# Mutational analysis of a nanobody against a bacterial GIY-YIG nuclease family protein

The target is a bacterial GIY-YIG nuclease family protein.

Target sequence: MARTFSSLVRKQARELQAHSRNRLSLDPLYYVYALLDPRKPGSYLYTVGDKVVAFDHEPFYVGKGKGRRMYQHLEGCNLRGTHRKVQKINAIERAGYAPIVRQLSKEEPEATALAKEILLIAAVGRADLKSGPLTNHSDGGEGPAGQIISP

Starting nanobody, numbered sequentially along the chain: QVQLVESGGGLVQPGGSLRLSCAASGSIFSSNNMGWYRQAPGKQRELVAHIINKGATLYADSVKGRFTISRDNAKNTVYLQMNSLKPEDTAVYYCNEVPGYRGGGYFLGDDEDGSWGQGTQVTVSS

Predicted complex (target, then binder):
């Protein structure tokens, strides 16, 4: 029997909670989101368990956030740094576009949102691992920020 | 809640055509993602086609060029035109609706967060 998305999420969330040095929040305040490249329209289909996630533009970043987090990539970005995400955002904006921001889940407990982020990053694939287009530098739960460099 | 009613299934010969309809009852049809999935016996349900917000269409590779999804917002109805049908297209076809979140993204929700129709059988056989 094929594993369902719900069962994969529950398994992943339990493992995350069991191994967290800091307890993850139980409040349903977190969501999963993606940043898409408006220059690359198309049909981008990714299978996660028994679900298919579809994008109409190429995704380049997947994240977990609360509140306005998914928009903050565009606000505080001085286009300074070597992180592939920042470089991608700069290229999109130099071309006269804005990155497309899409919320992909309801707000839910942090472990659940993190589990979904991890599963989606694995399904879409990371550019630094040559498995897909994502500029993420980790498998989930965004790690240390990219380097700061002068504009 | 959105209620979905499929129609248009049936028995057809290979090479034939069918048009499936999915009538939605609900208030915010144009802001939701809608599509068609299919499930053959003993297989996992698979995506066939989707319309996302702003009218972009997405297709599984196995049906590209043969199937066309379309939307009539005035009638709250989504259609699947199926041409050049093959025996491997035999399945129960389900209409699906999922809510759009901020930015109109496609949904990573639980099975209960969207709506499914009852399904309509398509059989392609000589």
């Amino acid at each position: 029997m094929a594993r369902t998305f719900s069962s994969l999420v529950r398994k992943q969330a339990r493992e995350l909670q069991a191994h967290s040095r800091n307890r993850l929040s139980l409040d349903p305040l977190y969501y999963v989101y993606a940043l898409l490249d408006p220059r690359k329209p198309g049909s981008y289909l990714y299978t996660v368990g028994d679900k298919v996630v579809a994008f109409d533009h190429e995704p380049f970043y997947v994240g977990k956030g609360k509140g306005r987090r998914m928009y903050q990539h565009l606000e505080g970005c001085n286009l300074r740094g070597t992180h592939r995400k920042v470089q991608k955002i700069n290229a999109i904006e130099r071309a006269g576009y804005a990155p497309i921001v899409r919320q992909l889940s309801k707000e839910e407990p942090e472990a659940t949102a993190l589990a979904k982020e991890i599963l989606l990053i694995a399904a879409v694939g990371r550019a630094d691992l040559k498995s897909g287009p994502l500029t993420n530098h980790s498998d989930g739960g965004e790690g240390p920020a990219g380097q700061i460099i002068s504009p | 809640q959105v209620q979905l009613v499929e129609s248009g299934g049936g028995l057809v010969q290979p090479g034939g055509s069918l048009r499936l309809s999915c009538a939605a009852s609900g208030s915010i049809f144009s802001s939701n993602n809608m599509g068609w999935y299919r499930q053959a016996p003993g297989k996992q349900r698979e995506l066939v086609a989707h319309i996302i917000n702003k009218g972009a269409t997405l297709y599984a590779d196995s049906v590209k060029g043969r199937f066309t999804i379309s939307r009539d917002n005035a009638k709250n109805t989504v259609y699947l035109q199926m041409n050049s049908l093959k025996p491997e297209d035999t399945a129960v076809y389900y209409c699906n609706e999922v809510p759009g979140y901020r930015g109109g993204g496609y949904f990573l929700g639980d099975d209960e967060d969207g709506s499914w129709g009852q399904g309509t059988q398509v059989t392609v056989s000589s």

All structures and outcomes below are computed predictions rather than measurements.

## 1. Binder positions 58, 102, 108 and 109

The first trial combines Leu58 to Pro, Arg102 to Thr, Leu108 to Glu and Gly109 to Lys, and is disfavored by the calculation. In the starting design, still the running best, the binder's Arg102 hydrogen-bonds to target Gly67 and Gln103, while its Leu108 rests against target Phe5, Val32 and Leu104. The variant cannot be placed reliably. Shortening the arginine and bringing charge to a hydrophobic patch are plausible costs, but neither is isolated.

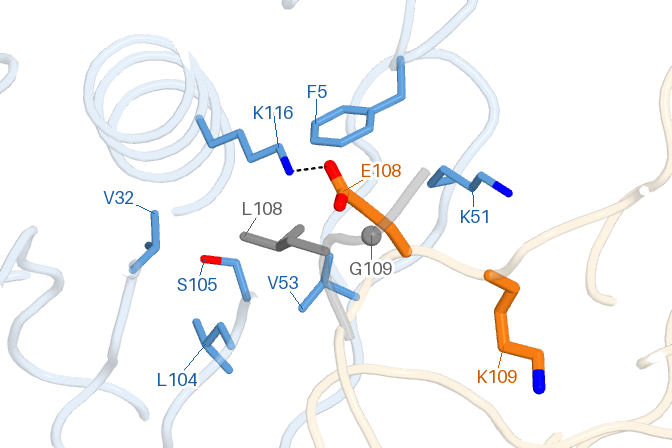
Leu108 to Glu and Gly109 to Lys near target Phe5, Lys51 and Lys116, with old side chains gray, new ones orange and target residues blue. Only one of the repeated predictions is pictured each time, with dashes for its possible hydrogen bonds; the discussion ignores those that don't recur across predictions.

## 2. Binder positions 52, 56, 102 and 108

The calculation disfavors Ile52 to Val, Ala56 to Leu, Arg102 to Gly and Leu108 to Phe together, and no dependable binding mode emerges. The original CDR2 residues only graze target Asp56, so suspicion falls more on CDR3. There, glycine removes the arginine's side-chain contacts, and phenylalanine may crowd the leucine's site.

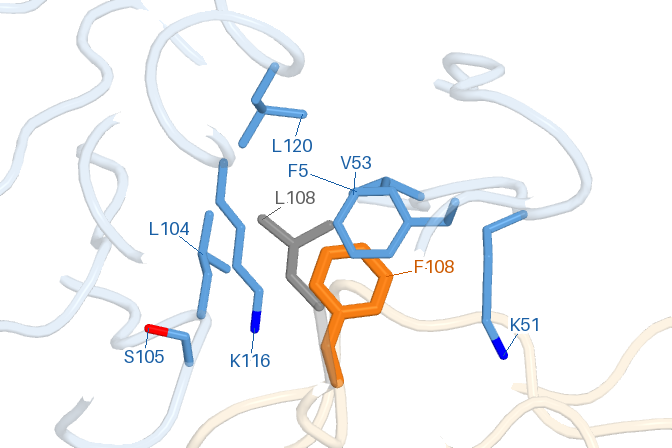
Leu108 to Phe beside target Phe5, Leu104 and Leu120.

## 3. Binder position 103

On its own, Gly103 to Asn is disfavored. The glycine's backbone hydrogen-bonds to target Arg102, whereas the variant has no well-defined position on the target. This close approach may need glycine's small size or its backbone freedom.

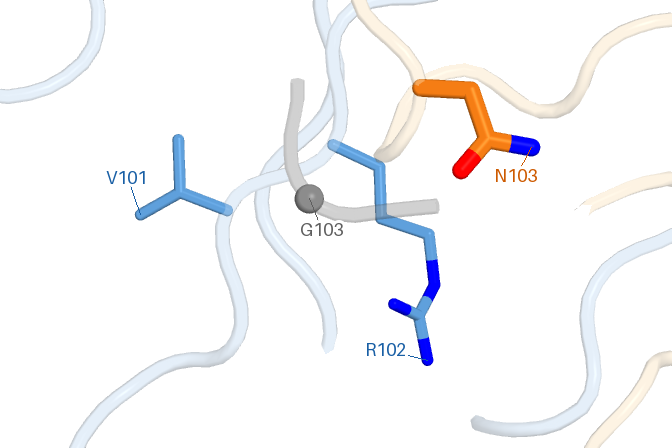
Gly103 to Asn, overlaid on the earlier pose, near target Val101 and Arg102.

## 4. Binder position 113

Asp113 to Leu is disfavored by the calculation. The aspartate lies against target Lys106 and forms a salt bridge with it. Leucine is similar in size but uncharged, so the lost charge pairing probably explains why the modelled complex becomes uncertain.

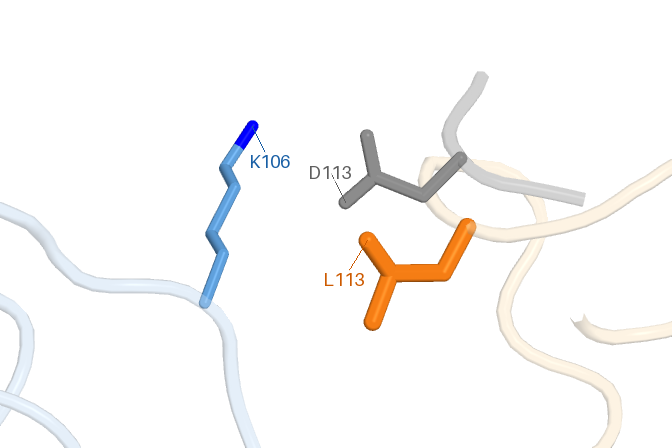
Asp113 to Leu, overlaid on the earlier pose, beside target Lys106.

## 5. Binder positions 58, 101, 106 and 108

A variant carrying Leu58 to Ala, Tyr101 to Phe, Tyr106 to Trp and Leu108 to Ile is disfavored. In the running best, binder Leu58 touches target Ser43, Ala54 and Phe55, and binder Tyr101 lies along target Gln103 to Lys106. The mutations are chemically modest, yet together they leave no trustworthy pose, and the contacts do not reveal which is responsible.

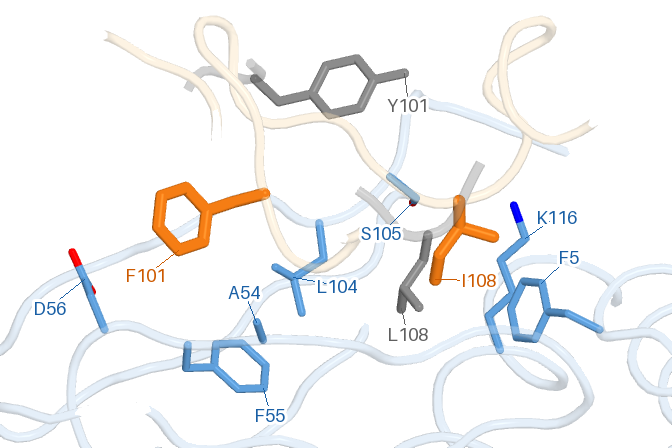
Leu108 to Ile and Tyr101 to Phe, with target Phe5, Leu104 and Lys116.

## 6. Binder positions 52, 58, 107 and 114

The combination of Ile52 to Thr, Leu58 to Pro, Phe107 to Tyr and Gly114 to Tyr is favored by the calculation and becomes the running best. Binder Tyr114 reaches target Lys51, where glycine made no lasting contact. Binder Tyr107 settles against target Ser105 and Lys106, whereas phenylalanine only brushed Leu104 and Ser105.

In CDR2, Pro58 keeps the leucine's partners and Thr52 has no steady partner. Binder Ala56 gains contact with target Asp56, while binder Tyr101 loses target Leu104. The added aromatic contacts could explain the gain, since tyrosine rings can lie along lysine's hydrocarbon stem, but no mutation can be credited alone.

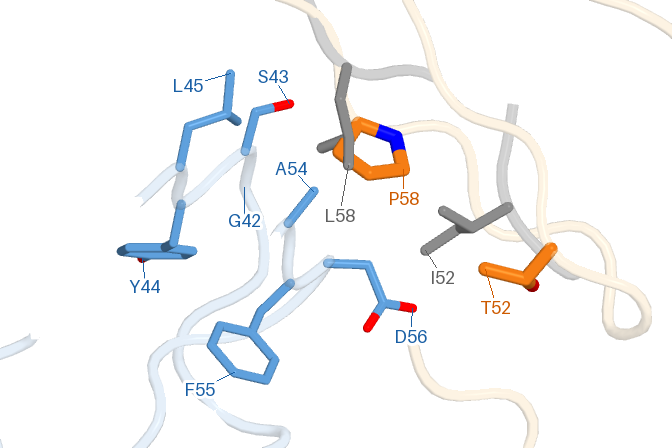
Leu58 to Pro and Ile52 to Thr near target Ser43, Ala54, Phe55 and Asp56.

## 7. Binder positions 56, 59, 107 and 110

Ala56 to Lys, Tyr59 to Ser, Tyr107 to Lys and Asp110 to Lys are strongly disfavored as a set. Binder Tyr107 and Asp110 both engage target Lys106 in the running best, the latter through a salt bridge. Lysines here would put like charges together, which may be why no reliable complex is predicted. The CDR2 mutations, at residues contacting target Asp56 and Ser43, could also contribute.

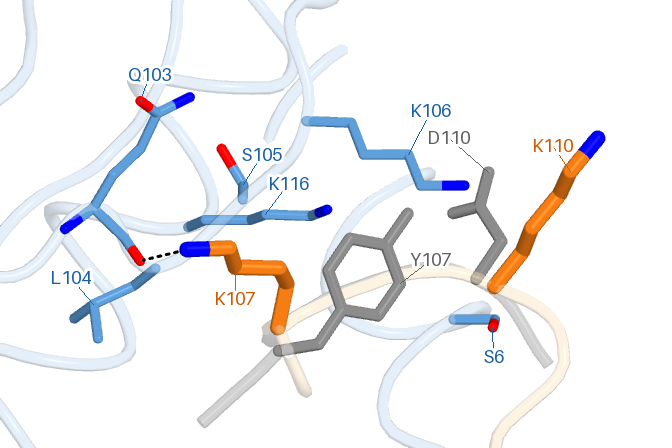
Tyr107 to Lys and Asp110 to Lys near target Ser105, Lys106 and Lys116.

## 8. Binder position 108

Leu108 to Ile leaves the calculation essentially indifferent, and the running best keeps leucine. Isoleucine retains target Phe5, Val53 and Leu120 and adds Val48 and Lys51, but gives up the backbone-mediated hydrogen bonds to Leu104 and Lys116. Binder Tyr107 meanwhile trades target Lys106 for Leu104. Gains and losses appear to cancel, suggesting that this hydrophobic patch accepts either aliphatic shape.

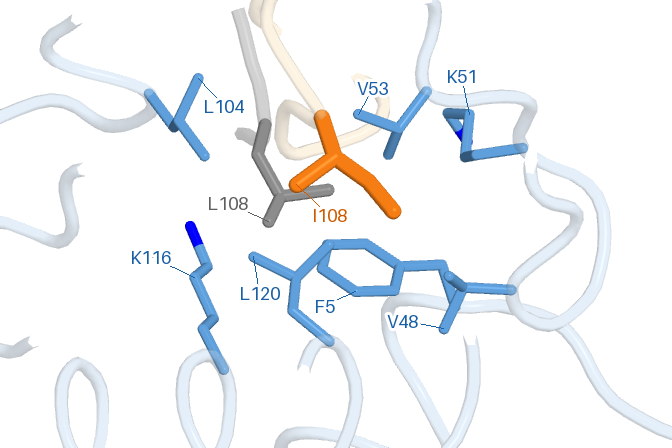
Leu108 to Ile among target Phe5, Val48, Val53 and Leu120.

## 9. Binder positions 105, 107, 108 and 110

The calculation strongly disfavors Gly105 to Ala, Tyr107 to Arg, Leu108 to Phe and Asp110 to Arg in combination. Positive residues again replace the binder's Tyr107 and Asp110 beside target Lys106, and again the pose is unresolved. Repulsion is a reasonable inference, although the bulkier ring at 108 or the stiffer backbone at 105 may share the blame.

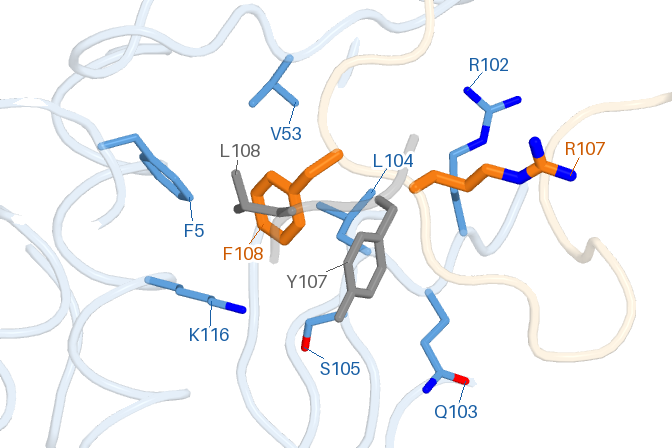
Leu108 to Phe and Tyr107 to Arg near target Phe5, Val53 and Leu104.

## 10. Binder position 110

Asp110 to Tyr is strongly disfavored. The aspartate pairs with target Lys106, despite lying near the like-charged target Glu108. Tyrosine would relieve that repulsion, but it also removes the salt bridge and adds bulk. Either cost could account for the absence of a credible pose.

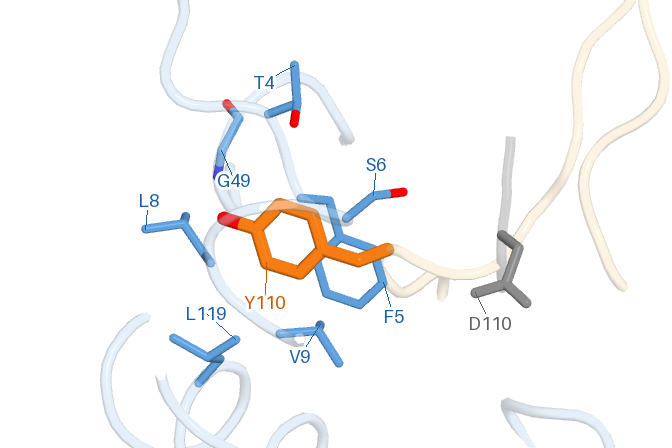
Asp110 to Tyr, overlaid on the earlier pose, near target Phe5, Ser6 and Val9.

## 11. Binder position 101

Tyr101 to Arg is neither favored nor disfavored to any real degree, so tyrosine stays. Arginine lies against the same target residues, Gln103, Ser105 and Lys106. A long side chain seems able to stand in for the ring, and positive charge near that lysine is evidently tolerated from this position.

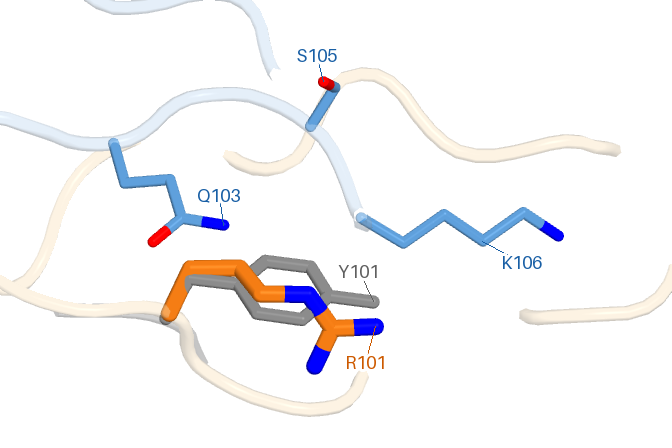
Tyr101 to Arg alongside target Gln103, Ser105 and Lys106.

## 12. Binder position 114

Tyr114 to Phe is strongly disfavored by the calculation. The tyrosine leans on target Lys51, and deleting only its hydroxyl makes the binder's placement uncertain. This suggests that the polar tip matters, although no hydrogen bond to the target is evident and the contacts do not explain so large an effect.

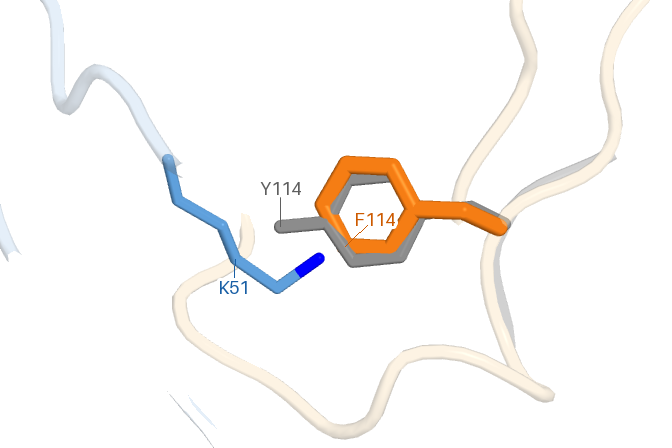
Tyr114 to Phe next to target Lys51.

## 13. Binder position 110

Although it conserves charge, Asp110 to Glu is strongly disfavored, and the prediction settles on no firm pose. An extra methylene may carry the carboxylate out of register with target Lys106 or closer to target Glu108. Taken with the tyrosine result, this implies that aspartate's short reach matters and that negative charge alone is insufficient.

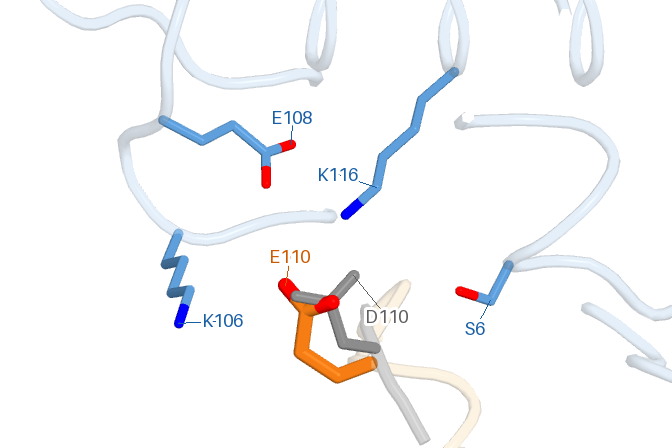
Asp110 to Glu near target Lys106, Glu108 and Lys116.

## 14. Binder positions 59, 101, 103 and 113

Introducing Tyr59 to Asn, Tyr101 to Phe, Gly103 to Val and Asp113 to Trp yields a strongly disfavored variant with no dependable pose. It alters both the glycine that hydrogen-bonds to target Arg102 and the aspartate paired with target Lys106. Single mutations at those positions were already disfavored, making them the likelier causes.

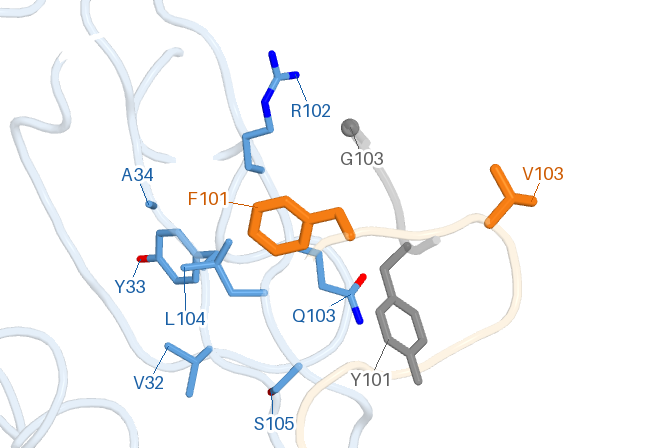
Tyr101 to Phe and Gly103 to Val, overlaid on the earlier pose, near target Arg102, Gln103 and Leu104.

## 15. Binder position 58

Pro58 to Leu, a return to the starting residue, is strongly favored by the calculation and becomes the running best. The pose shifts: proline sat against target Ser43, Ala54 and Phe55, whereas leucine now meets Leu45 and Thr47 on a target strand. Binder Tyr106 gains contact with target Leu104. In exchange, binder Leu47, Ala56 and Tyr59 lose their contacts with target Leu45, Asp56 and Ser43, respectively.

Leucine's longer hydrophobic side chain plausibly supports this new arrangement. The starting design had leucine without adopting it, so the benefit appears to depend on the other mutations retained from trial 6.

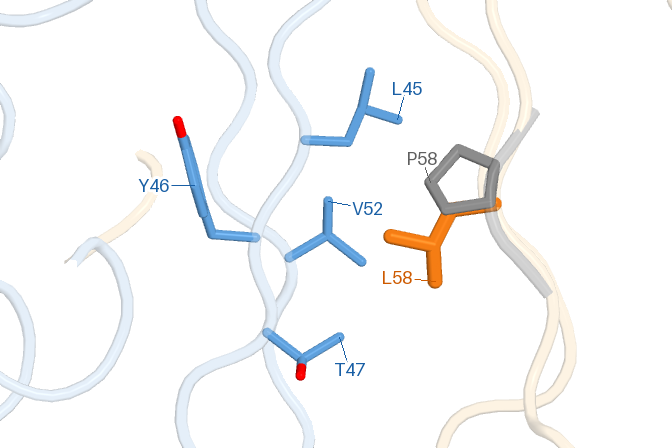
Pro58 to Leu near target Leu45, Thr47 and Val52, with the old binder overlaid on the new pose.

## 16. Binder positions 106, 107, 108 and 114

Together, Tyr106 to Phe, Tyr107 to Phe, Leu108 to Phe and Tyr114 to Asp are strongly disfavored. In the shifted pose, binder Tyr106 follows target Gln103 to Lys106, Tyr107 covers target Val53 and Ala54, and Leu108 occupies the patch around target Phe5. The variant disturbs this whole stretch and removes the ring beside target Lys51. It cannot be positioned with confidence, so the individual costs remain unknown.

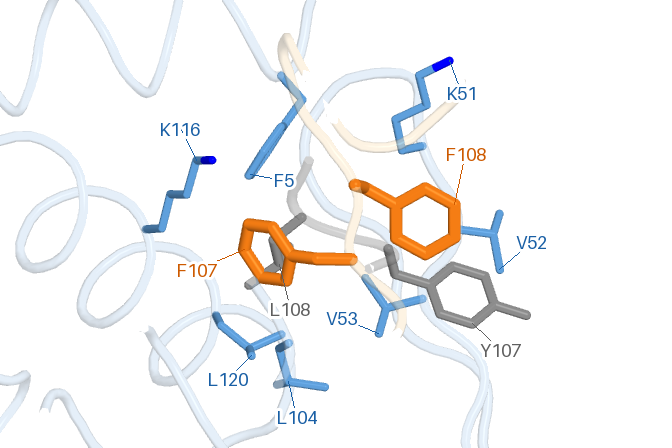
Leu108 to Phe and Tyr107 to Phe near target Phe5, Val53 and Leu104.

## 17. Binder positions 105, 108, 113 and 114

The calculation strongly disfavors the combination of Gly105 to Leu, Leu108 to Gly, Asp113 to Gly and Tyr114 to Arg. The new glycines remove the hydrophobic anchor at target Phe5, Val32 and Leu104 and the salt bridge to target Lys106. Arginine also brings positive charge toward target Lys51. Any of these could explain why no convincing complex is modelled.

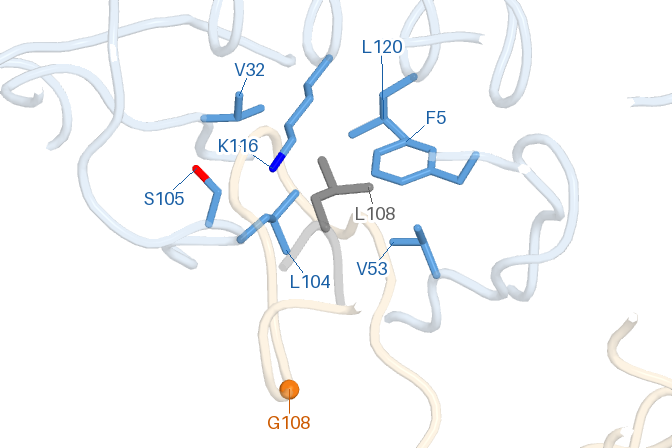
Leu108 to Gly, overlaid on the earlier pose, near target Phe5, Val32 and Leu104.

## The final design and what the target wants

The overall best design comes from trial 15 and differs from the start by Ile52 to Thr, Phe107 to Tyr and Gly114 to Tyr. It is strongly favored over the starting nanobody, although its predicted interface is only moderately certain.

Final sequence: QVQLVESGGGLVQPGGSLRLSCAASGSIFSSNNMGWYRQAPGKQRELVAHITNKGATLYADSVKGRFTISRDNAKNTVYLQMNSLKPEDTAVYYCNEVPGYRGGGYYLGDDEDYSWGQGTQVTVSS

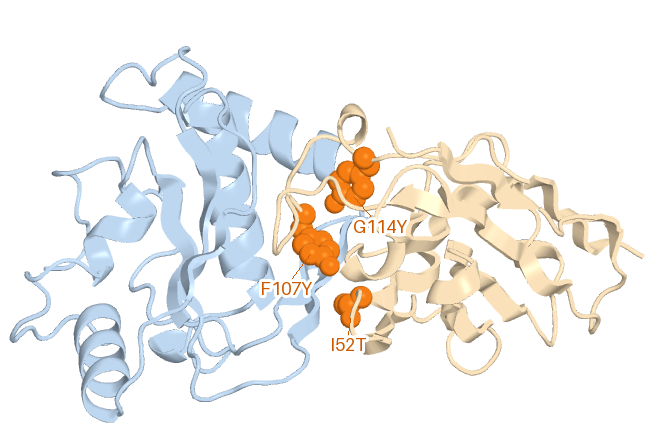
The final complex, with the target pale blue, the binder pale orange and side chains that differ from the start as orange spheres.

The predictions favor a CDR3 that combines hydrophobic contact with backbone pairing. Binder Tyr106 and Tyr107 cover the target's Gln103 to Lys106 stretch and its Val53 and Ala54, while the backbones of binder residues 107 and 108 hydrogen-bond to that of target Leu104. Position 108 suits an aliphatic residue against target Phe5, with isoleucine matching leucine in the earlier pose.

Around this core, the predictions favor acidic residues facing the target's lysines. Binder Asp110 now pairs with Lys116, Asp111 with Lys51 and Asp113 with Lys106, while binder Tyr114 rests against Lys51. Outside CDR3, leucine is preferred to proline at 58, and framework Tyr37, Gln44 and Leu47 contact target Asp50, Thr4 and Val52, respectively.

The single mutations, mostly tested before the pose shifted, argue against enlarging Gly103, lengthening Asp110, removing the charge of Asp113 or deleting the hydroxyl of Tyr114. Phenylalanine at 108 and basic residues at 107 and 110 appear only in disfavored combinations, so the case against them is weaker. Position 101 is more forgiving, accepting tyrosine or arginine.